# Side-chain swaps in a minibinder against KdsC

A glycine sits at the heart of this site, just past the end of a helix, where its lack of a side chain leaves the backbone exposed. A leucine-containing loop and several acidic residues lie nearby. The target is KdsC, the 3-deoxy-D-manno-octulosonate 8-phosphate phosphatase of a gammaproteobacterium. Every structure and binding effect here is computed by modelling, and none is measured.

Target sequence: MTSSPQISPPLREKLNRIRGLILDVDGVLTTGAIIYDHLGNEVKVFHIHDGMGIVSIHRIGLVTAIISGRASQAVQKRAGELNIRYVYEQVADKTAALDELCSATGLLESEFAHIGDDLADLGLFKRVGFAVAVKNAIQVVQDRADYVTRLAGGQGAVREVCDLLLAAHQQ

Starting binder: QRNALGISEKDLERIVENAAKEYGLDLSEEEFEELFQIVKELVKGAKSRKEMYEITKAAVKEYKEARQ

Backbone model:
């Protein structure tokens, strides 16, 4: 039996309201490295612990979504493997994708958490119920977040947030 | 106070604001209140939160078209 992370009452209150998790890809699910193979195909490196975290929160009824400004076959494959039901790629305005996500799920914007790393995430931070910056996020994103992860994107940051959600929803 | 779908009046107000912005609709406080009351009445018939979102979007679109 593993111990649950200690969650302050104000943090627990925010987490208890969350029913969905919105993920950025580059710099969140990955380290933010841009990798090309010999043929110019983009390669993405995901972390296995993040995958287990995502599967675990699905088991307690939370939904997950990806909202990314880029498109990648690797993202589609990873989302399929993890049963991430909502994938929005090539998104210029992430808040428009959030509107679509709310309609599709029936969830309020305040019932989402979002994990981001860069300026494109700030529009979501203003609207979601729980805004998370990864450790490697630029300073302004960290300053605007409700929570900054101890682990970096691509190195378990998403798992860290999933564990917080699991701990809060056990009560 | 929450309705049968678990949606407070403040939640619905926010949903209407977001839908108006999505359709590019710049409303005065009086126009927004008028639209909000229309949506509030229409969503009483919604059987799910997804239907509530659809009703709201349709009402906002119709409101915009009526002003053109």
């Amino acid at each position: 039996m593993t111990s649950s992370p200690q969650i302050s009452p104000p943090l627990r209150e925010k987490l208890n309201r969350i029913r969905g998790l919105i993920l950025d890809v580059d710099g969140v699910l990955t380290t933010g490295a841009i990798i090309y193979d010999h043929l110019g195909n983009e390669v993405k490196v995901f972390h296995i612990h993040d995958g287990m975290g995502i599967v675990s929160i699905h088991r307690i009824g939370l939904v997950t979504a990806i909202i990314s400004g880029r498109a990648s076959q690797a993202v589609q494959k990873r989302a399929g493997e993890l049963n991430i039901r909502y994938v929005y790629e090539q998104v210029a305005d992430k808040t428009a994708a959030l509107d679509e996500l709310c309609s599709a799920t029936g969830l309020l914007e305040s019932e989402f958490a979002h994990i981001g790393d860069d300026l494109a995430d700030l529009g979501l931070f203003k609207r979601v119920g729980f805004a998370v910056a990864v450790k490697n996020a630029i300073q302004v994103v960290q300053d605007r977040a409700d929570y900054v992860t101890r682990l970096a994107g691509g190195q378990g940051a998403v798992r860290e947030v999933c564990d917080l959600l699991l701990a809060a929803h056990q009560q | 106070q929450r309705n049968a779908l678990g949606i407070s009046e403040k939640d619905l107000e926010r949903i209407v604001e977001n839908a108006a912005k999505e359709y590019g609709l710049d409303l005065s406080e009086e126009e927004f209140e008028e639209l909000f009351q229309i949506v509030k009445e229409l969503v009483k018939g919604a059987k799910s939160r997804k239907e509530m979102y659809e009703i709201t979007k349709a009402a906002v679109k119709e409101y915009k078209e009526a002003r053109q």

The binder has 68 residues, so all higher numbers belong to the target. From the binder's first helix and the loop before it, I7 and D11 touch target L108, while R14 and N18 engage E109. From its third helix, R49, K50, Y53 and K57 meet the stretch around that glycine, G106. Each candidate is compared with the parent, the best design so far.

## Candidate 1: Y53G

Y53G is predicted to destabilize the complex severely. The parent's tyrosine lies against target C102, S103 and G106 and hydrogen-bonds to the L107 backbone. Glycine can do neither and also tends to weaken helices; no reliable binding arrangement emerges.

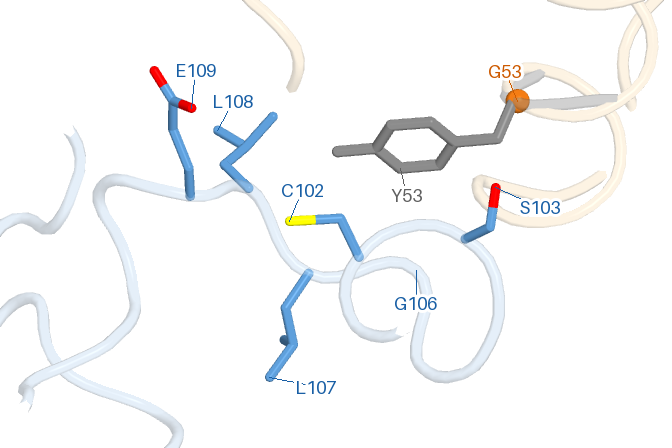
Y53G overlaid on the parent's pose near target C102, S103, G106 and L107, with the old side chain gray, the new one orange and target residues blue. Throughout, dashed lines are the polar contacts of just the one model drawn; a bond that most other predictions lack is treated as absent in the text.

## Candidate 2: N18H+Y53R

N18H+Y53R is predicted to impair binding greatly. The swaps replace N18, which hydrogen-bonds to target E109, and the tyrosine over G106. The binder's placement becomes uncertain, and the two effects cannot be separated.

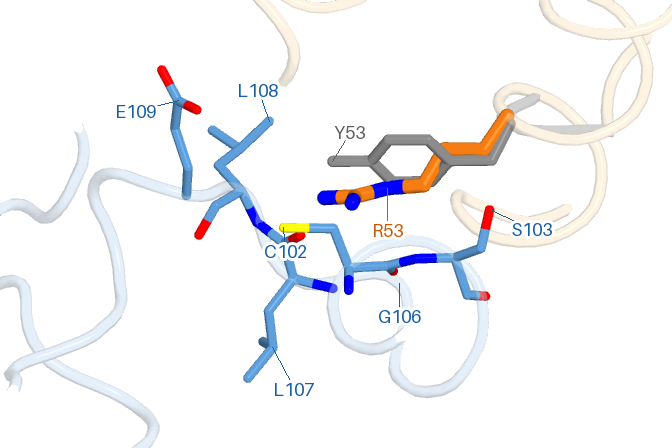
Y53R overlaid on the parent's pose beside target S103, G106 and L107.

## Candidate 3: K50F+Y53V

With K50F+Y53V, the predicted complex is far less stable. K50 rests against target T105 in the parent, but the candidate has no dependable pose. Valine is probably too short to cover the tyrosine's patch, though phenylalanine may share the blame.

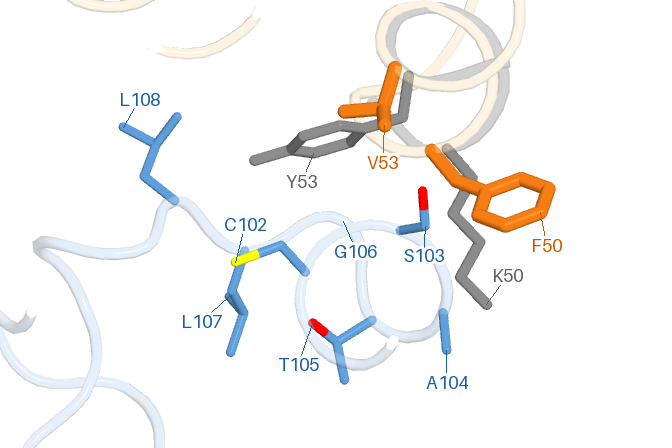
K50F+Y53V overlaid on the parent's pose along target C102 to L108.

## Candidate 4: K50P+Y53F

K50P+Y53F is predicted to impair binding. F53 still covers target C102, S103 and G106, but has no hydroxyl to bond with L107. Position 50 shifts its contact from T105 to G106, and binder R49 gains a hydrogen bond to the G106 backbone. The ring seems to preserve the pose, while either swap could account for the cost.

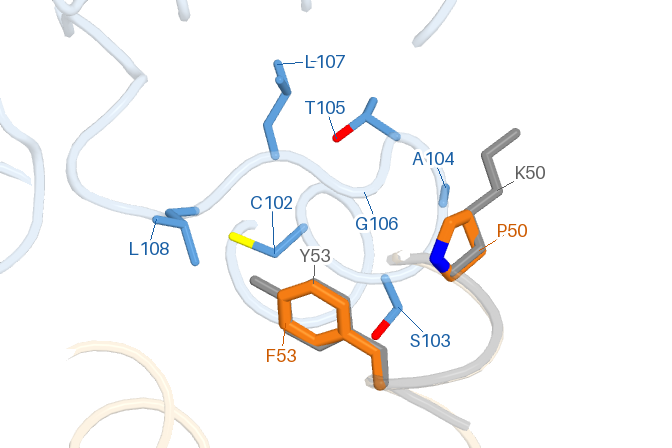
K50P+Y53F beside target T105, G106 and L107.

## Candidate 5: R49M

A large loss of stability is predicted for R49M. The arginine, in the third helix, touches target G106 and forms a salt bridge with E111. Methionine is long but uncharged, and the pose becomes unreliable, suggesting that the charged tip matters.

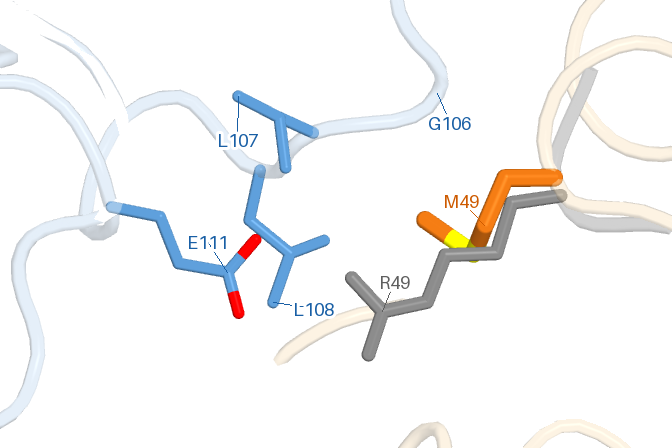
R49M overlaid on the parent's pose near target G106 and E111.

## Candidate 6: Y53L

Y53L is predicted to impair binding sharply. Leucine is hydrophobic, but lacks both the flat face that covers target G106 and the hydroxyl that reaches L107. The binder finds no convincing position, so hydrophobicity alone appears insufficient.

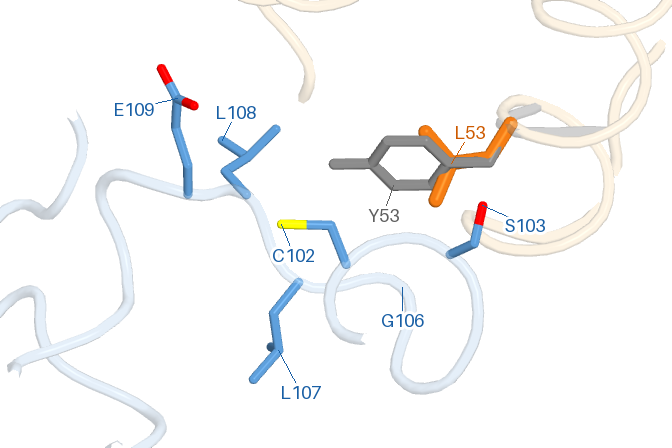
Y53L overlaid on the parent's pose near target C102, G106 and L107.

## Candidate 7: I7V+S48D

I7V+S48D is predicted to stabilize the complex, and becomes the parent. Both positions lie in loops: the smaller V7 still touches target L108, while position 48 has no steady contact before or after. Binder R49 now also touches L108, and R14 loses its close packing with E109 but keeps the salt bridge. Valine may make room around L108, or aspartate may cap the start of the third helix; neither swap is tested alone.

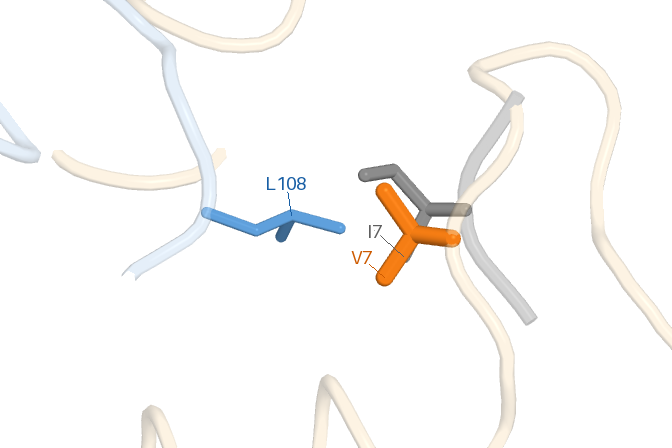
I7V next to target L108.

## Candidate 8: E41D+L42A

Predicted binding is essentially unchanged by E41D+L42A. Both positions are in the second helix, with no steady target contact in either design. Binder E22 comes near the like-charged target E100, with no evident cost. The parent stays.

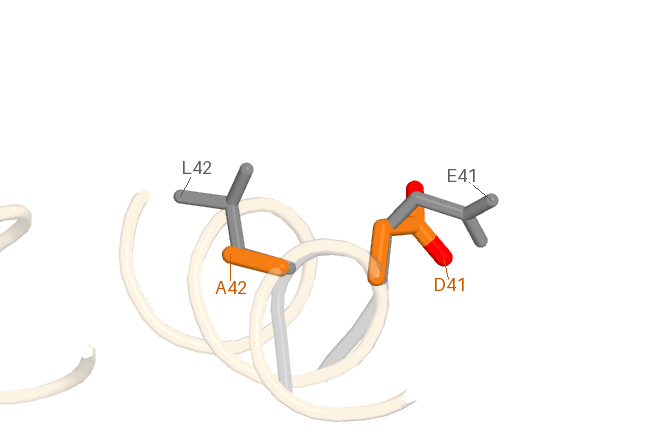
E41D+L42A, with no target residue close enough to draw.

## Candidate 9: K50E+Y53R

K50E+Y53R is predicted to destabilize the complex greatly. In this parent, K50 touches target T105 and hydrogen-bonds to the A104 backbone, whereas E50 makes no lasting contact. The binder adopts a different pose, with R53 pairing with E111 instead of covering G106. That salt bridge apparently cannot repay what is lost.

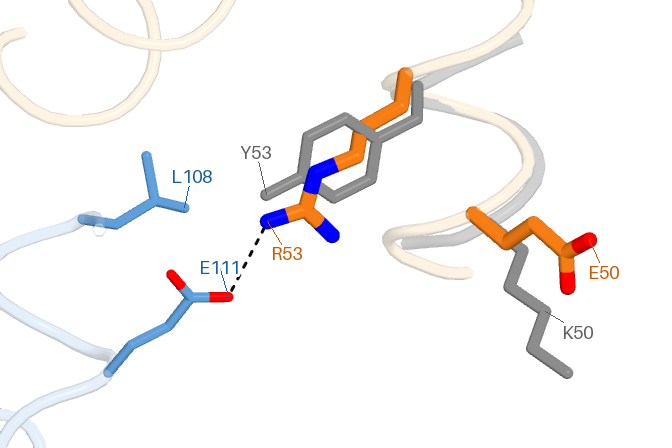
K50E+Y53R near target L108 and E111, with the parent overlaid on the new pose.

## Candidate 10: V7I+Y53F

V7I+Y53F is predicted to weaken binding. I7 still touches target L108, but binder R49 no longer does. F53 lies against C102, S103, G106 and L107 without the hydrogen bond. As in candidate 4, phenylalanine keeps the pose, although the companion swap obscures what the hydroxyl is worth.

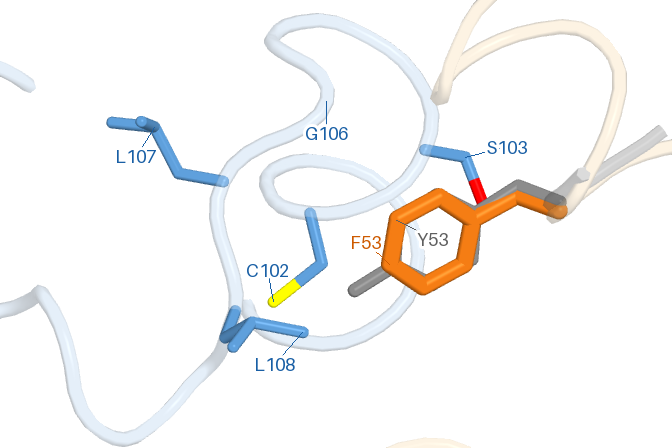
Y53F against target C102, S103, G106 and L107.

## Candidate 11: R14E+R49Q

Predicted binding falls steeply with R14E+R49Q. The swaps remove the positive charges that pair with target E109 and E111, and no trustworthy pose remains. Glutamate at 14 could suit nearby target R127, but probably repels E109. Its own effect is unresolved.

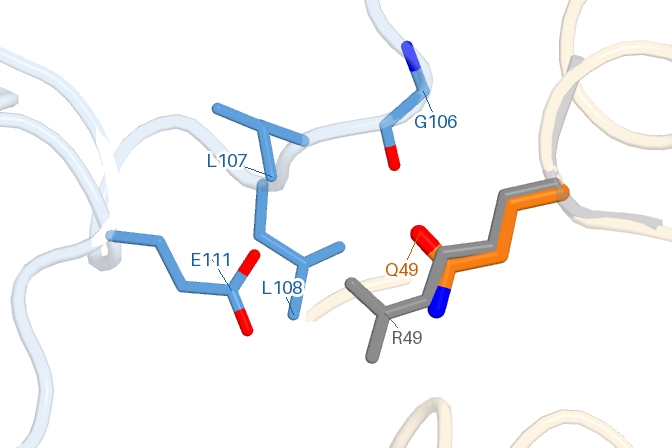
R49Q overlaid on the parent's pose near target G106, L108 and E111.

## Candidate 12: S8T

S8T is predicted to leave stability about the same. Neither serine nor threonine at this loop position makes steady contact with the target, and the swap is not kept.

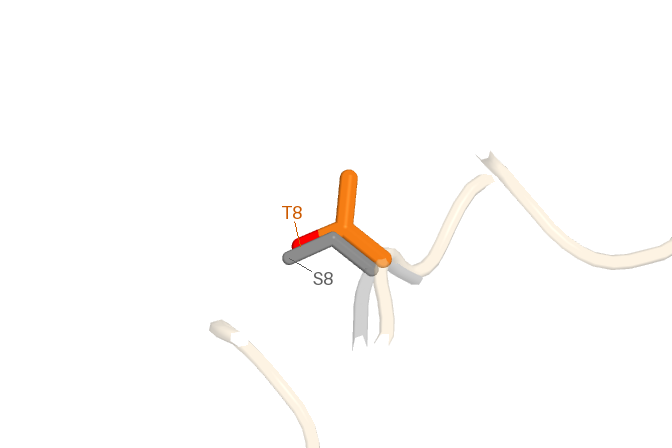
S8T, with no target residue within drawing range.

## Candidate 13: Y53V

Y53V is predicted to impair binding severely. The tyrosine's contacts from target C102 to L107 give way to an ill-defined pose. Valine alone thus suffices for a loss like that of candidate 3, probably because it cannot span the patch.

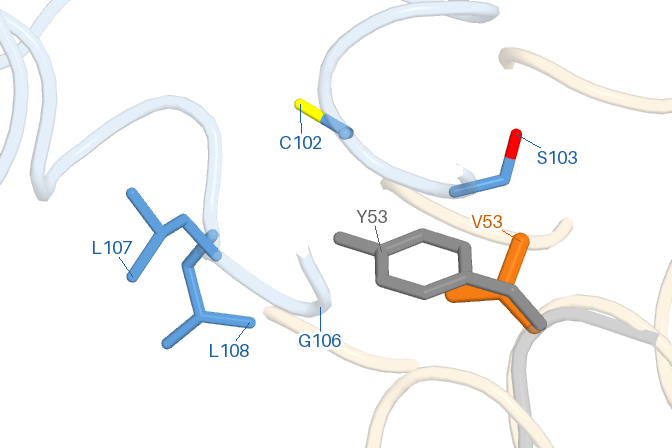
Y53V overlaid on the parent's pose near target C102, S103 and G106.

## Candidate 14: N18D

For N18D, the prediction is a strongly destabilized complex. Asparagine can donate a hydrogen bond to target E109. Aspartate has nearly the same shape, but cannot donate and brings negative charge near E109 and D99. Repulsion plausibly explains why the pose becomes uncertain.

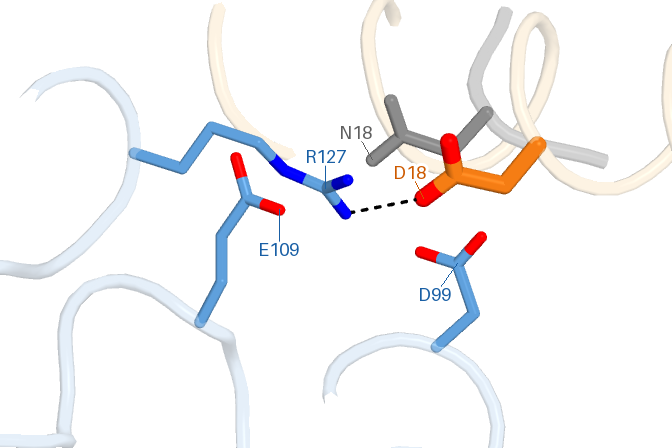
N18D near target D99, E109 and R127.

## Candidate 15: R49A

R49A is predicted to impair binding heavily. Alanine gives up the reach that lets arginine touch target G106 and L108, along with the charge that pairs with E111. As with methionine, the binder cannot be placed reliably.

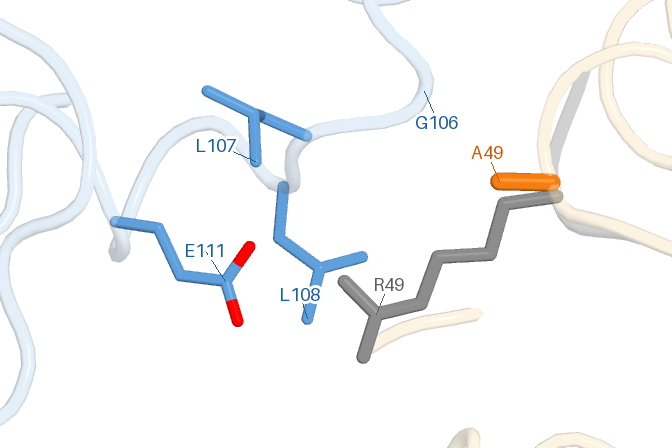
R49A overlaid on the parent's pose near target G106, L108 and E111.

## Candidate 16: R49Q+K57I

R49Q+K57I is predicted to destabilize the complex substantially. Glutamine cannot form the salt bridge to target E111, and isoleucine cannot replace lysine's hydrogen bond to S103. The pose is unresolved. Since other swaps at 49 do this alone, the candidate says little about K57.

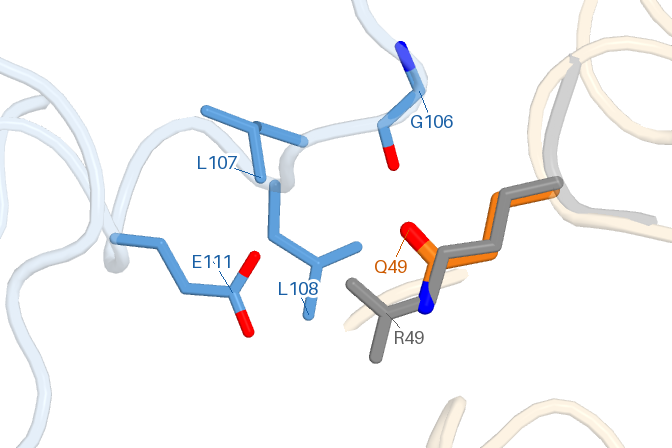
R49Q overlaid on the parent's pose beside target G106, L108 and E111.

## Candidate 17: E22R

E22R is predicted to improve binding, and is carried forward. The parent's glutamate, in the first helix, has no steady target contact. Arginine forms salt bridges with target D93 and D99, hydrogen-bonds to T95 and rests against A96. Reaching this acidic patch appears to outweigh the approach to positively charged target R127.

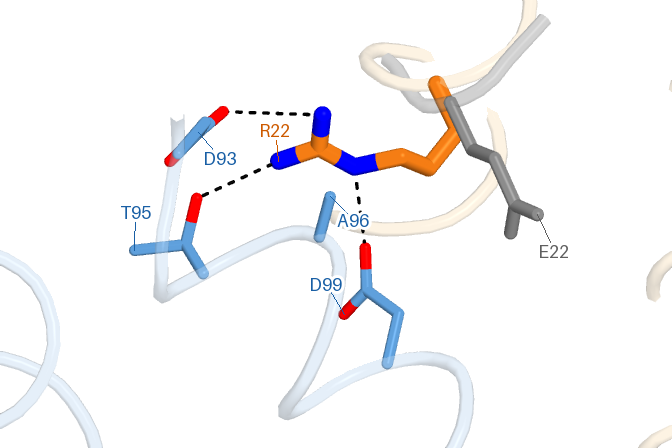
E22R among target D93, T95, A96 and D99.

## Candidate 18: Y53I

Y53I is predicted to destabilize the complex drastically, even with R22 present. Isoleucine offers neither a ring to cover target G106 nor a donor for the L107 backbone. Like leucine and valine, it leaves the pose undetermined.

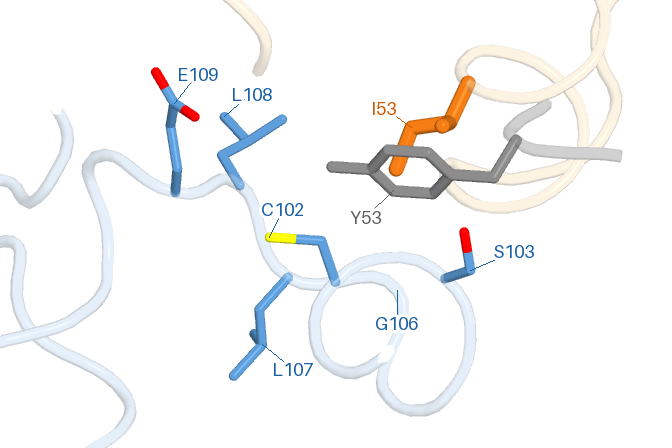
Y53I overlaid on the parent's pose near target C102, G106 and L107.

## What the predictions favor

The best design is candidate 17, carrying I7V+S48D+E22R. It is predicted to bind far better than the starting binder, with a confidently modelled interface.

Final binder: QRNALGVSEKDLERIVENAAKRYGLDLSEEEFEELFQIVKELVKGAKDRKEMYEITKAAVKEYKEARQ

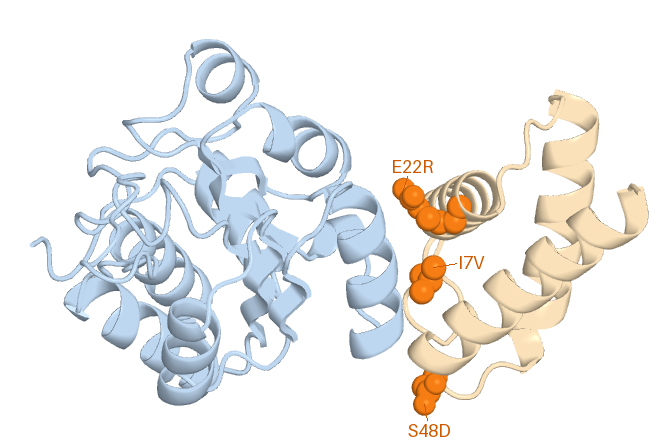
The final complex, with the target pale blue, the binder pale orange and side chains that differ from the start shown as orange spheres.

The predictions favor tyrosine at binder position 53, with its ring over target C102, S103 and G106 and its hydroxyl at the L107 backbone. Phenylalanine keeps the pose, but appears only in designs predicted to bind less well.

Around that ring, the target's acidic residues call for positive charges and hydrogen-bond donors: arginine at 49 for E111, arginine at 22 for D93 and D99, and neutral asparagine at 18 for E109. R14, K50 and K57 also make polar contacts, though none is tested alone. V7 beside target L108 is favored together with D48, while the swaps tried at 8, 41 and 42 make little difference.

The predictions argue most strongly against glycine or aliphatic side chains at 53, losing the positive charge at 49, and placing a negative charge at 18.